A binder for this bacterial DUF4160 domain-containing protein has to cover an exposed sheet where greasy side chains lie beside charged ones. Burying the first kind is favorable, but burying the second is costly unless each charge finds a partner.

Target sequence: MSPTVFRKAGYRFFFISREEERMHVHVVSADGEAKFWLKPNIELARNYRYPVPQLRYIKALIEEQYDELTGAWRGYFRR

Starting nanobody: QVQLVESGGGLVQAGGSLRLSCAASRSIASLLFIGWYRQAPGKQRELVADIWNDGITFYADSVKGRFTIARDNAKNTAYLQMNSLKPEDTAVYYCNAFDDDSSFGNLWGQGTQVTVSS

Computed backbone of the complex, before any changes:
Amino acid sequence: MSPTVFRKAGYRFFFISREEERMHVHVVSADGEAKFWLKPNIELARNYRYPVPQLRYIKALIEEQYDELTGAWRGYFRR
Amino acid sequence: QVQLVESGGGLVQAGGSLRLSCAASRSIASLLFIGWYRQAPGKQRELVADIWNDGITFYADSVKGRFTIARDNAKNTAYLQMNSLKPEDTAVYYCNAFDDDSSFGNLWGQGTQVTVSS
Repeated sequence: MSPTVFRKAGYRFFFISREEERMHVHVVSADGEAKFWLKPNIELARNYRYPVPQLRYIKALIEEQYDELTGAWRGYFRR
Repeated sequence: QVQLVESGGGLVQAGGSLRLSCAASRSIASLLFIGWYRQAPGKQRELVADIWNDGITFYADSVKGRFTIARDNAKNTAYLQMNSLKPEDTAVYYCNAFDDDSSFGNLWGQGTQVTVSS
């Protein structure tokens, strides 16, 4: 099953298929990588090299695309 | 940890072609994606192309139709075929991959220089 890729503002947002039941999204860029939980709230799960202001910006991008991301998750993992 | 080594860079005239290679120290079939960024002098590093483990490819608008990404799982190598090169393609090209079996999934090579003269 292919992961879903969503691209915005130089970031690649994607799902990793193998084991997680809790809704989440991974993000990478030239500057670093992070994982955010999407449910029950948007919450940082892991961070590598992003400073706090950049994490706030990434979180805002996730908030803007929340319905698209949660819809993509359900489509990807429900098939 | 997976190591990535780029090769195939060089000096080429505008309109020419180059093929970049990125050799991985483990099977590239286990990587979620592999691809290239580039960084021109004074600019930020930008994604050029990637290929995902299901074969889906992506290209930046600036290179679409001129560059082709492919992988050879048997040789643990990804290739970027760069045709119709322009001076604005001049940059250091960095191999980038994601290893979802690693604590630090996002991986980088050391870079290879591509210079396109007019």

Numbering runs sequentially along each chain, not by an antibody scheme. Every structure and outcome here is computed, with nothing measured in a laboratory.

At the start, the binder's Phe33, Trp52 and Phe98 gather around target Phe14, while its Asp50 pairs with target Arg7 and Arg12. All mutations are in the binder. Each mutant is built from and compared with the incumbent, the best design so far.

## Positions 33 and 104

What happens with glycine in place of Phe33 and aspartate in place of Phe104? The pair is predicted to impair binding severely, and no reliable complex forms. Phe33 in CDR1 had covered target Arg12, Phe14 and Val28, and Phe104 in CDR3 had rested on target Tyr48. Losing either ring could be responsible.

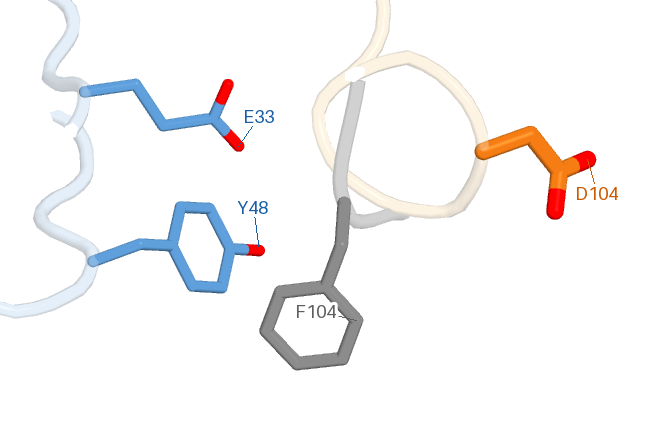
Aspartate in place of Phe104, overlaid on the earlier pose near target Glu33 and Tyr48, with the old side chain gray, the new one orange and the target's residues blue. Throughout, dashed lines are the polar contacts of just the one model drawn; only those that persist from model to model count as bonds in the text.

## Position 104

How does valine in place of Phe104 fare? It is predicted to improve binding, and this mutant becomes the incumbent. Valine touches target Tyr48 as the ring did, so a small hydrophobic group seems sufficient, though the contacts do not explain the gain.

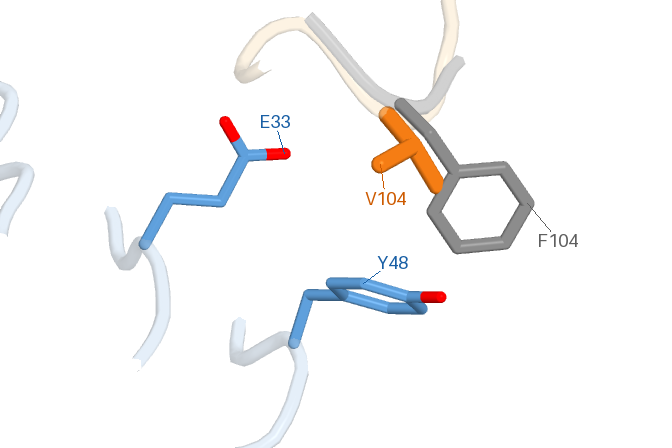
Valine in place of Phe104, with target Glu33 and Tyr48.

## Positions 32, 56 and 106

What comes of isoleucine in place of Leu32, glutamate in place of Ile56 and glutamine in place of Asn106? The mutant is expected to be a stronger binder, and all three mutations carry forward.

Ile32 keeps the contact with target Phe14. Glu56 in CDR2 hydrogen-bonds to target Ser2, where isoleucine had no lasting partner. The longer Gln106 in CDR3 retains hydrogen bonds to target Ser29 and Glu33 and also reaches the backbone of target Gly32. These new bonds may outweigh a lost salt bridge from binder Asp101 to target Arg18, but no single mutation can be credited.

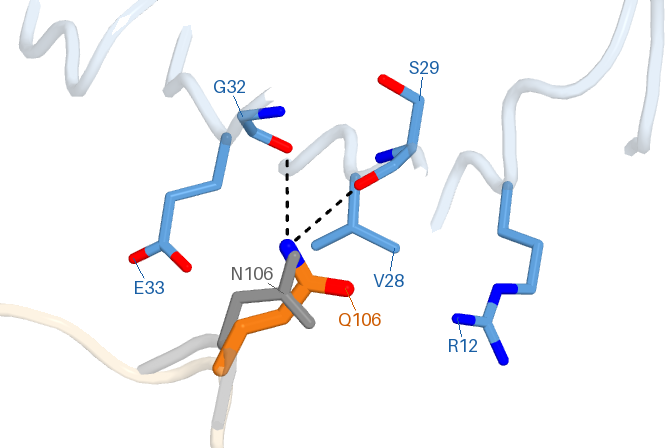
Glutamine in place of Asn106, with target Val28, Ser29, Gly32 and Glu33.

## Positions 102 and 105

Does CDR3 respond to glycine in place of Ser102 and histidine in place of Gly105? Predicted binding is essentially unchanged, so the incumbent stays. Position 102 has no persistent contact either way. His105 makes a backbone hydrogen bond to target Glu33, which glycine only grazed, while binder Trp52 trades target Pro3 and Thr4 for Val5. Gains and losses may cancel.

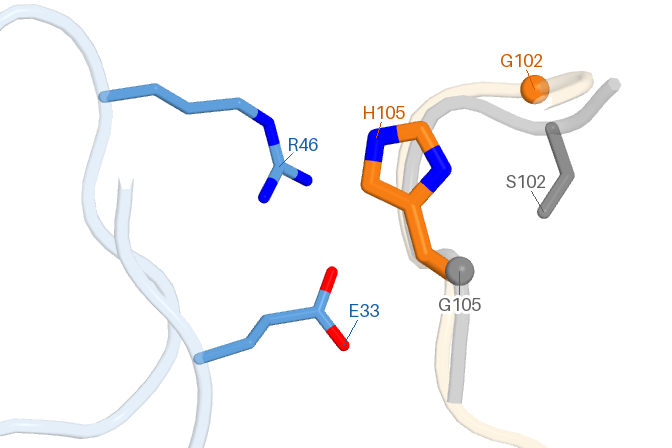
Glycine in place of Ser102 and histidine in place of Gly105, near target Glu33 and Arg46.

## Positions 53, 96 and 104

What about isoleucine in place of Asn53, phenylalanine in place of Asn96 and glycine in place of Val104? A far weaker binder is expected, with no dependable pose. Asn53 only brushed target Pro3, and Val104 no longer had a regular partner, but Asn96 hydrogen-bonded to target Arg12. A phenyl ring cannot replace that bond, making position 96 a plausible but unproven cause.

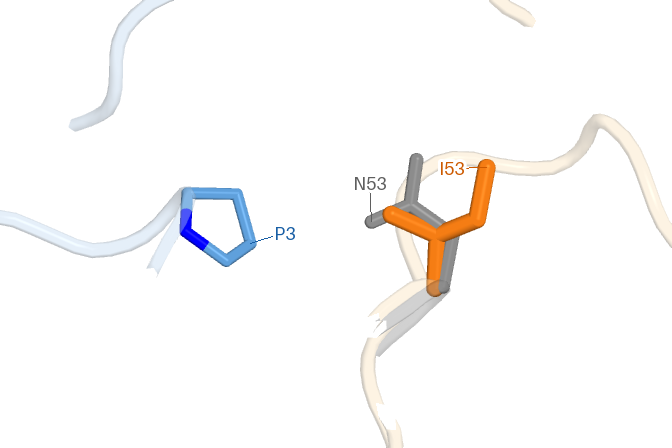
Isoleucine in place of Asn53, overlaid on the earlier pose beside target Pro3.

## Positions 53 and 98

How do tyrosine in place of Asn53 and isoleucine in place of Phe98 perform? They are predicted to impair binding greatly. Tyr53 merely skims target Thr4 and Tyr76. Phe98 in CDR3 had spanned target Phe14, Ile16 and Val28, whereas isoleucine reaches only Phe14. The salt bridge from binder Asp100 to target Arg18 also disappears. Poorer coverage of the hydrophobic patch may be to blame.

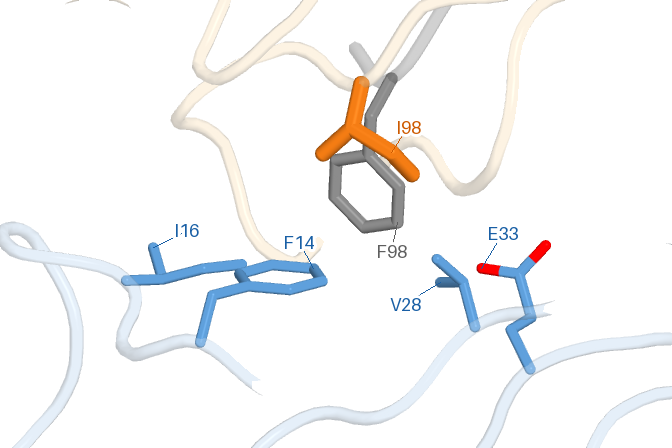
Isoleucine in place of Phe98, with target Phe14, Ile16 and Val28.

## Positions 98 and 105

What if isoleucine in place of Phe98 comes with histidine in place of Gly105? This mutant is expected to be a much weaker binder. His105 hydrogen-bonds to target Glu33, and Ile98 touches target Phe14 and Val28, but target Ile16 is out of its reach and the Asp100 salt bridge is again missing. The added polar contact apparently cannot compensate.

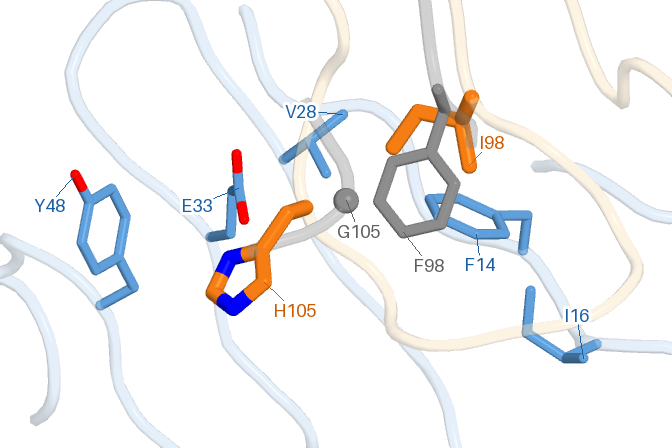
Isoleucine in place of Phe98 and histidine in place of Gly105, with target Phe14, Ile16, Val28 and Glu33.

## Position 98

What does isoleucine in place of Phe98 do alone? By itself it is predicted to impair binding sharply. It touches only target Phe14, and binder Asp100 leaves target Arg18 to hydrogen-bond with target Ser17. Hydrophobicity is seemingly not enough here: the broad, flat ring bridges the patch and may also hold the loop in position.

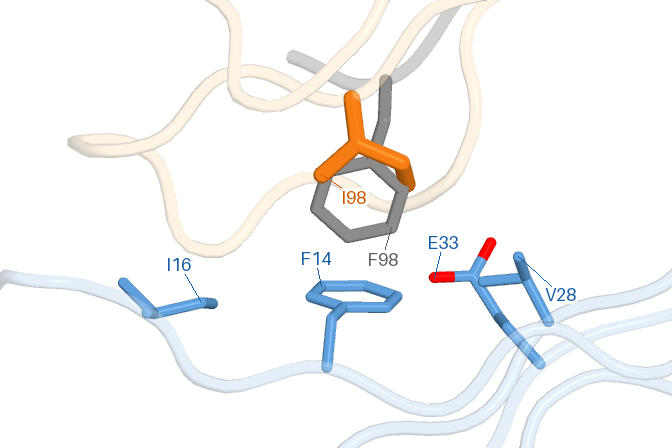
Isoleucine in place of Phe98 as the sole mutation, with target Phe14, Ile16 and Val28.

## Positions 58 and 98

What follows from leucine in place of Phe58 and glutamate in place of Phe98? The prediction is a much weaker binder that finds no convincing pose. Phe58 in CDR2 had lain against target Arg7, a pairing that suits an aromatic face. Glutamate would put a charge on the greasy patch that Phe98 covered, probably at high cost, though the two effects cannot be separated.

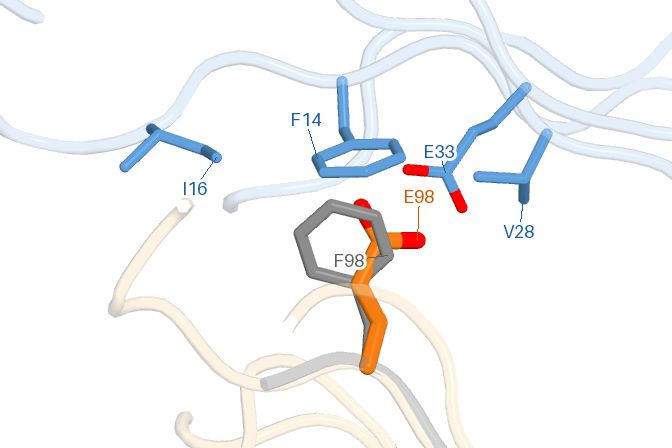
Glutamate in place of Phe98, overlaid on the earlier pose by target Phe14, Ile16 and Val28.

## Positions 29, 54 and 98

How does the design take serine in place of Ala29, threonine in place of Asp54 and isoleucine in place of Phe98? The combination is predicted to impair binding heavily. Position 29 stays clear of the target, and Thr54 touches target Ser2 and Pro3 where aspartate touched Met1 and Pro3. Ile98 again contacts only target Phe14. That mutation does large damage alone, so little can be inferred about its companions.

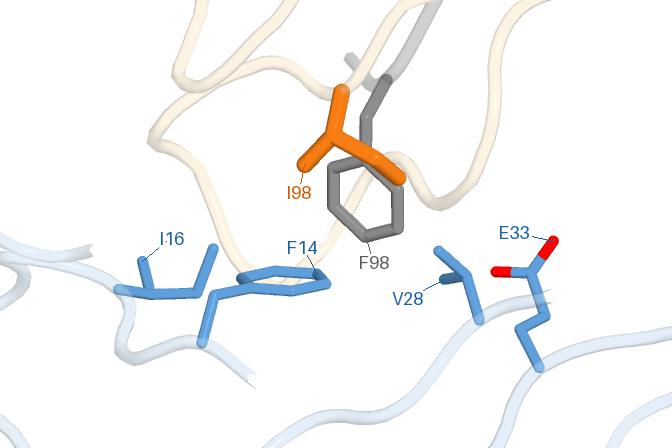
Isoleucine in place of Phe98 in this triple mutant, with target Phe14, Ile16 and Val28.

## Positions 54 and 100

What results from threonine in place of Asp54 and tyrosine in place of Asp100? Together they are predicted to improve binding, giving a new incumbent. Thr54 in CDR2 lies against target Thr4 and hydrogen-bonds to it, and binder Glu56 moves from target Ser2 to the Thr4 backbone. Tyr100 in CDR3 gives up the salt bridge but still rests on target Arg18, where a ring can favorably meet the positive charge. Either change might supply the gain.

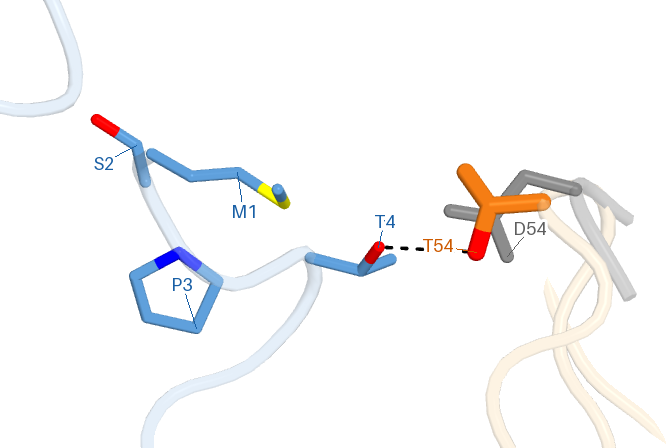
Threonine in place of Asp54, with target Met1, Ser2, Pro3 and Thr4.

## Position 100

What is the effect of tryptophan in place of Tyr100? A weaker binder is expected. Tryptophan loses target Arg18 and only grazes target Ile16. Over in CDR2, Thr54 lets go of target Thr4, and Glu56 loses its bond to that residue's backbone. The bulkier ring may shift how the whole nanobody sits.

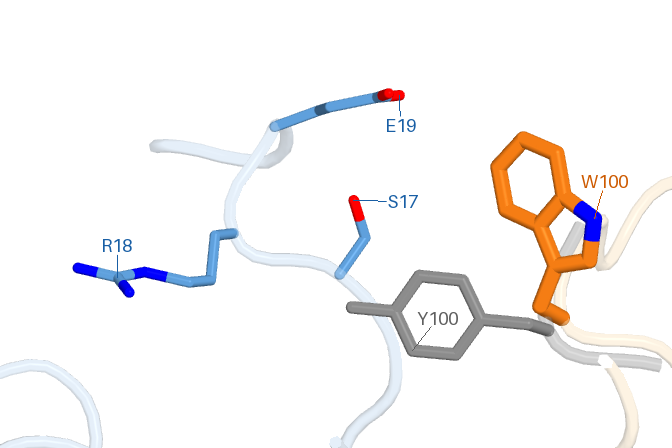
Tryptophan in place of Tyr100, with target Ser17, Arg18 and Glu19.

## Positions 52 and 106

Where do lysine in place of Trp52 and isoleucine in place of Gln106 lead? They are predicted to impair binding drastically, leaving no trustworthy complex. Trp52 had covered target Thr4, Val5, Arg12 and Phe14, and lysine would bring a like charge toward that arginine. Isoleucine cannot make the side-chain hydrogen bonds that Gln106 offered along target Ser29, Gly32 and Glu33. Either loss could matter.

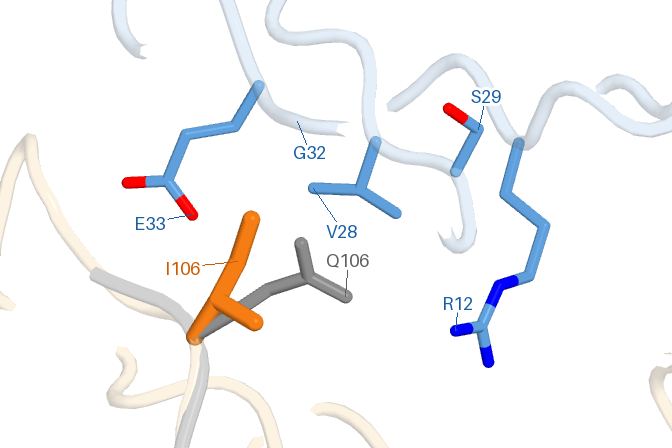
Isoleucine in place of Gln106, overlaid on the earlier pose near target Val28, Ser29, Gly32 and Glu33.

## Positions 33, 98 and 102

What of isoleucine in place of both Phe33 and Phe98, with asparagine in place of Ser102? This is expected to be a far weaker binder, and it settles into no clear pose. Ser102 had no fixed partner, but both rings had pressed on target Phe14 and Val28. Shrinking them together probably leaves the hydrophobic center poorly filled.

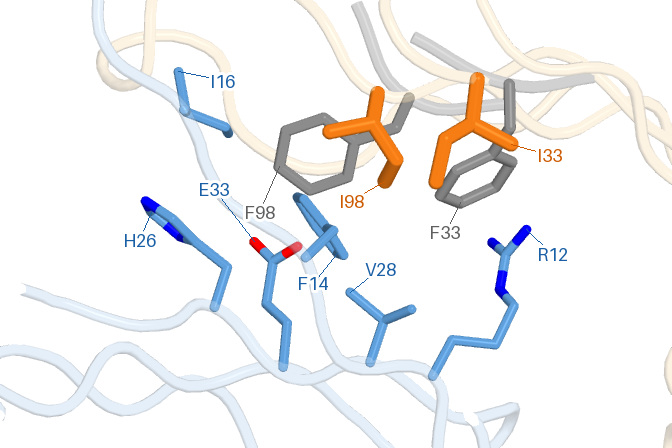
Isoleucine in place of Phe98 and Phe33, with target Arg12, Phe14, Ile16 and Val28.

## Positions 100 and 102

How does tryptophan in place of Tyr100 behave alongside threonine in place of Ser102? Binding is predicted to be greatly impaired. Tryptophan does rest on target Arg18 this time, and Thr102, like serine, makes no sustained contact. The same CDR2 contacts with target Thr4 vanish as with tryptophan alone, again suggesting a shifted fit. The contacts do not explain the larger drop.

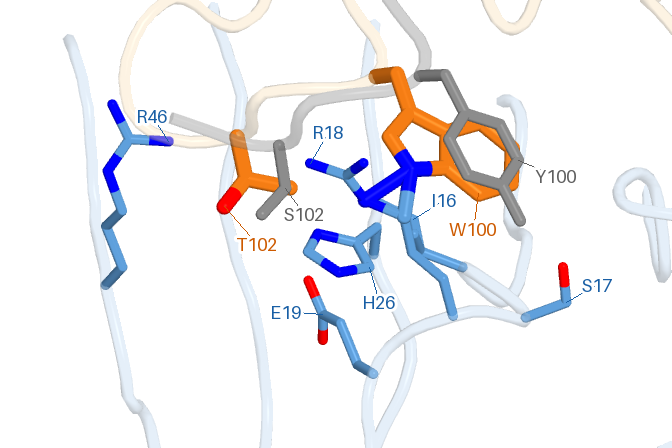
Tryptophan in place of Tyr100 and threonine in place of Ser102, with target Ile16, Arg18 and Arg46.

## Positions 50 and 58

What do asparagine in place of Asp50 and leucine in place of Phe58 bring? The mutant is expected to be a much weaker binder, with no credible pose. Asparagine keeps aspartate's shape but lacks the charge that paired with target Arg7 and Arg12, and leucine removes the ring beside Arg7. Both arginines are probably left underserved, though neither mutation is tested alone.

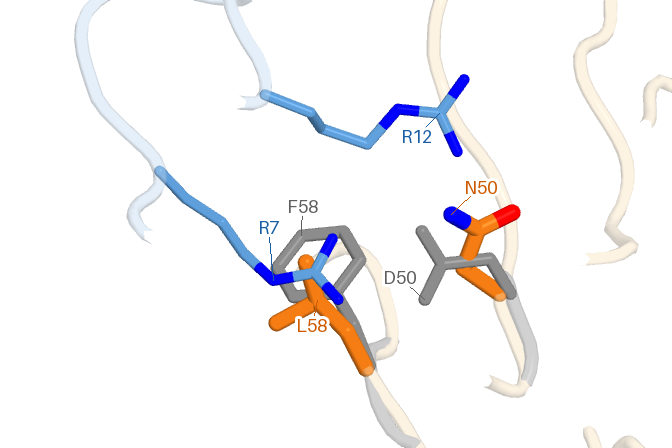
Asparagine in place of Asp50 and leucine in place of Phe58, overlaid on the earlier pose at target Arg7 and Arg12.

## The resulting design

The best design carries Ile32, Thr54, Glu56, Tyr100, Val104 and Gln106. It has a confidently modelled interface and is expected to be a far stronger binder than the start.

Final nanobody: QVQLVESGGGLVQAGGSLRLSCAASRSIASLIFIGWYRQAPGKQRELVADIWNTGETFYADSVKGRFTIARDNAKNTAYLQMNSLKPEDTAVYYCNAFDYDSSVGQLWGQGTQVTVSS

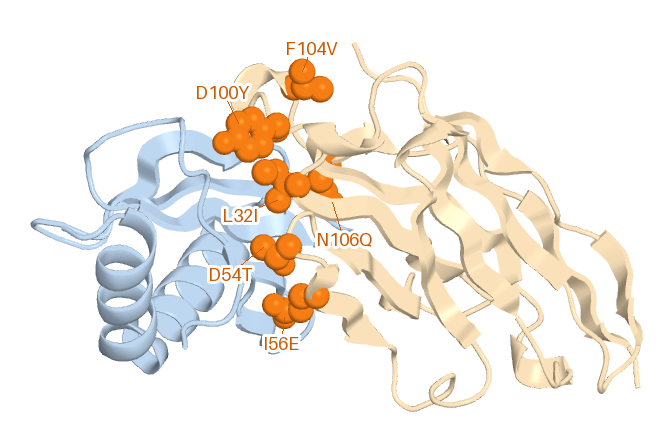
The whole final complex, with the target pale blue, the binder pale orange and side chains that differ from the start as orange spheres.

What does this target want? The predictions favor an aromatic cover for its Phe14, Ile16 and Val28, supplied by binder Phe33, Trp52 and Phe98, with the evidence clearest for Phe98. They favor keeping partners for target Arg7 and Arg12: acidic Asp50, hydrogen-bonding Asn96 and Tyr37, and aromatic Phe58, although support here comes only from contacts and combined mutations.

At the edges, the favored design has polar Thr54 and Glu56 at target Thr4, glutamine at 106 reaching the target backbone, tyrosine at 100 against target Arg18, and a compact valine at 104. The predictions argue against shrinking the central rings, putting charge in their place, stripping the arginines of their partners, or enlarging position 100 to tryptophan.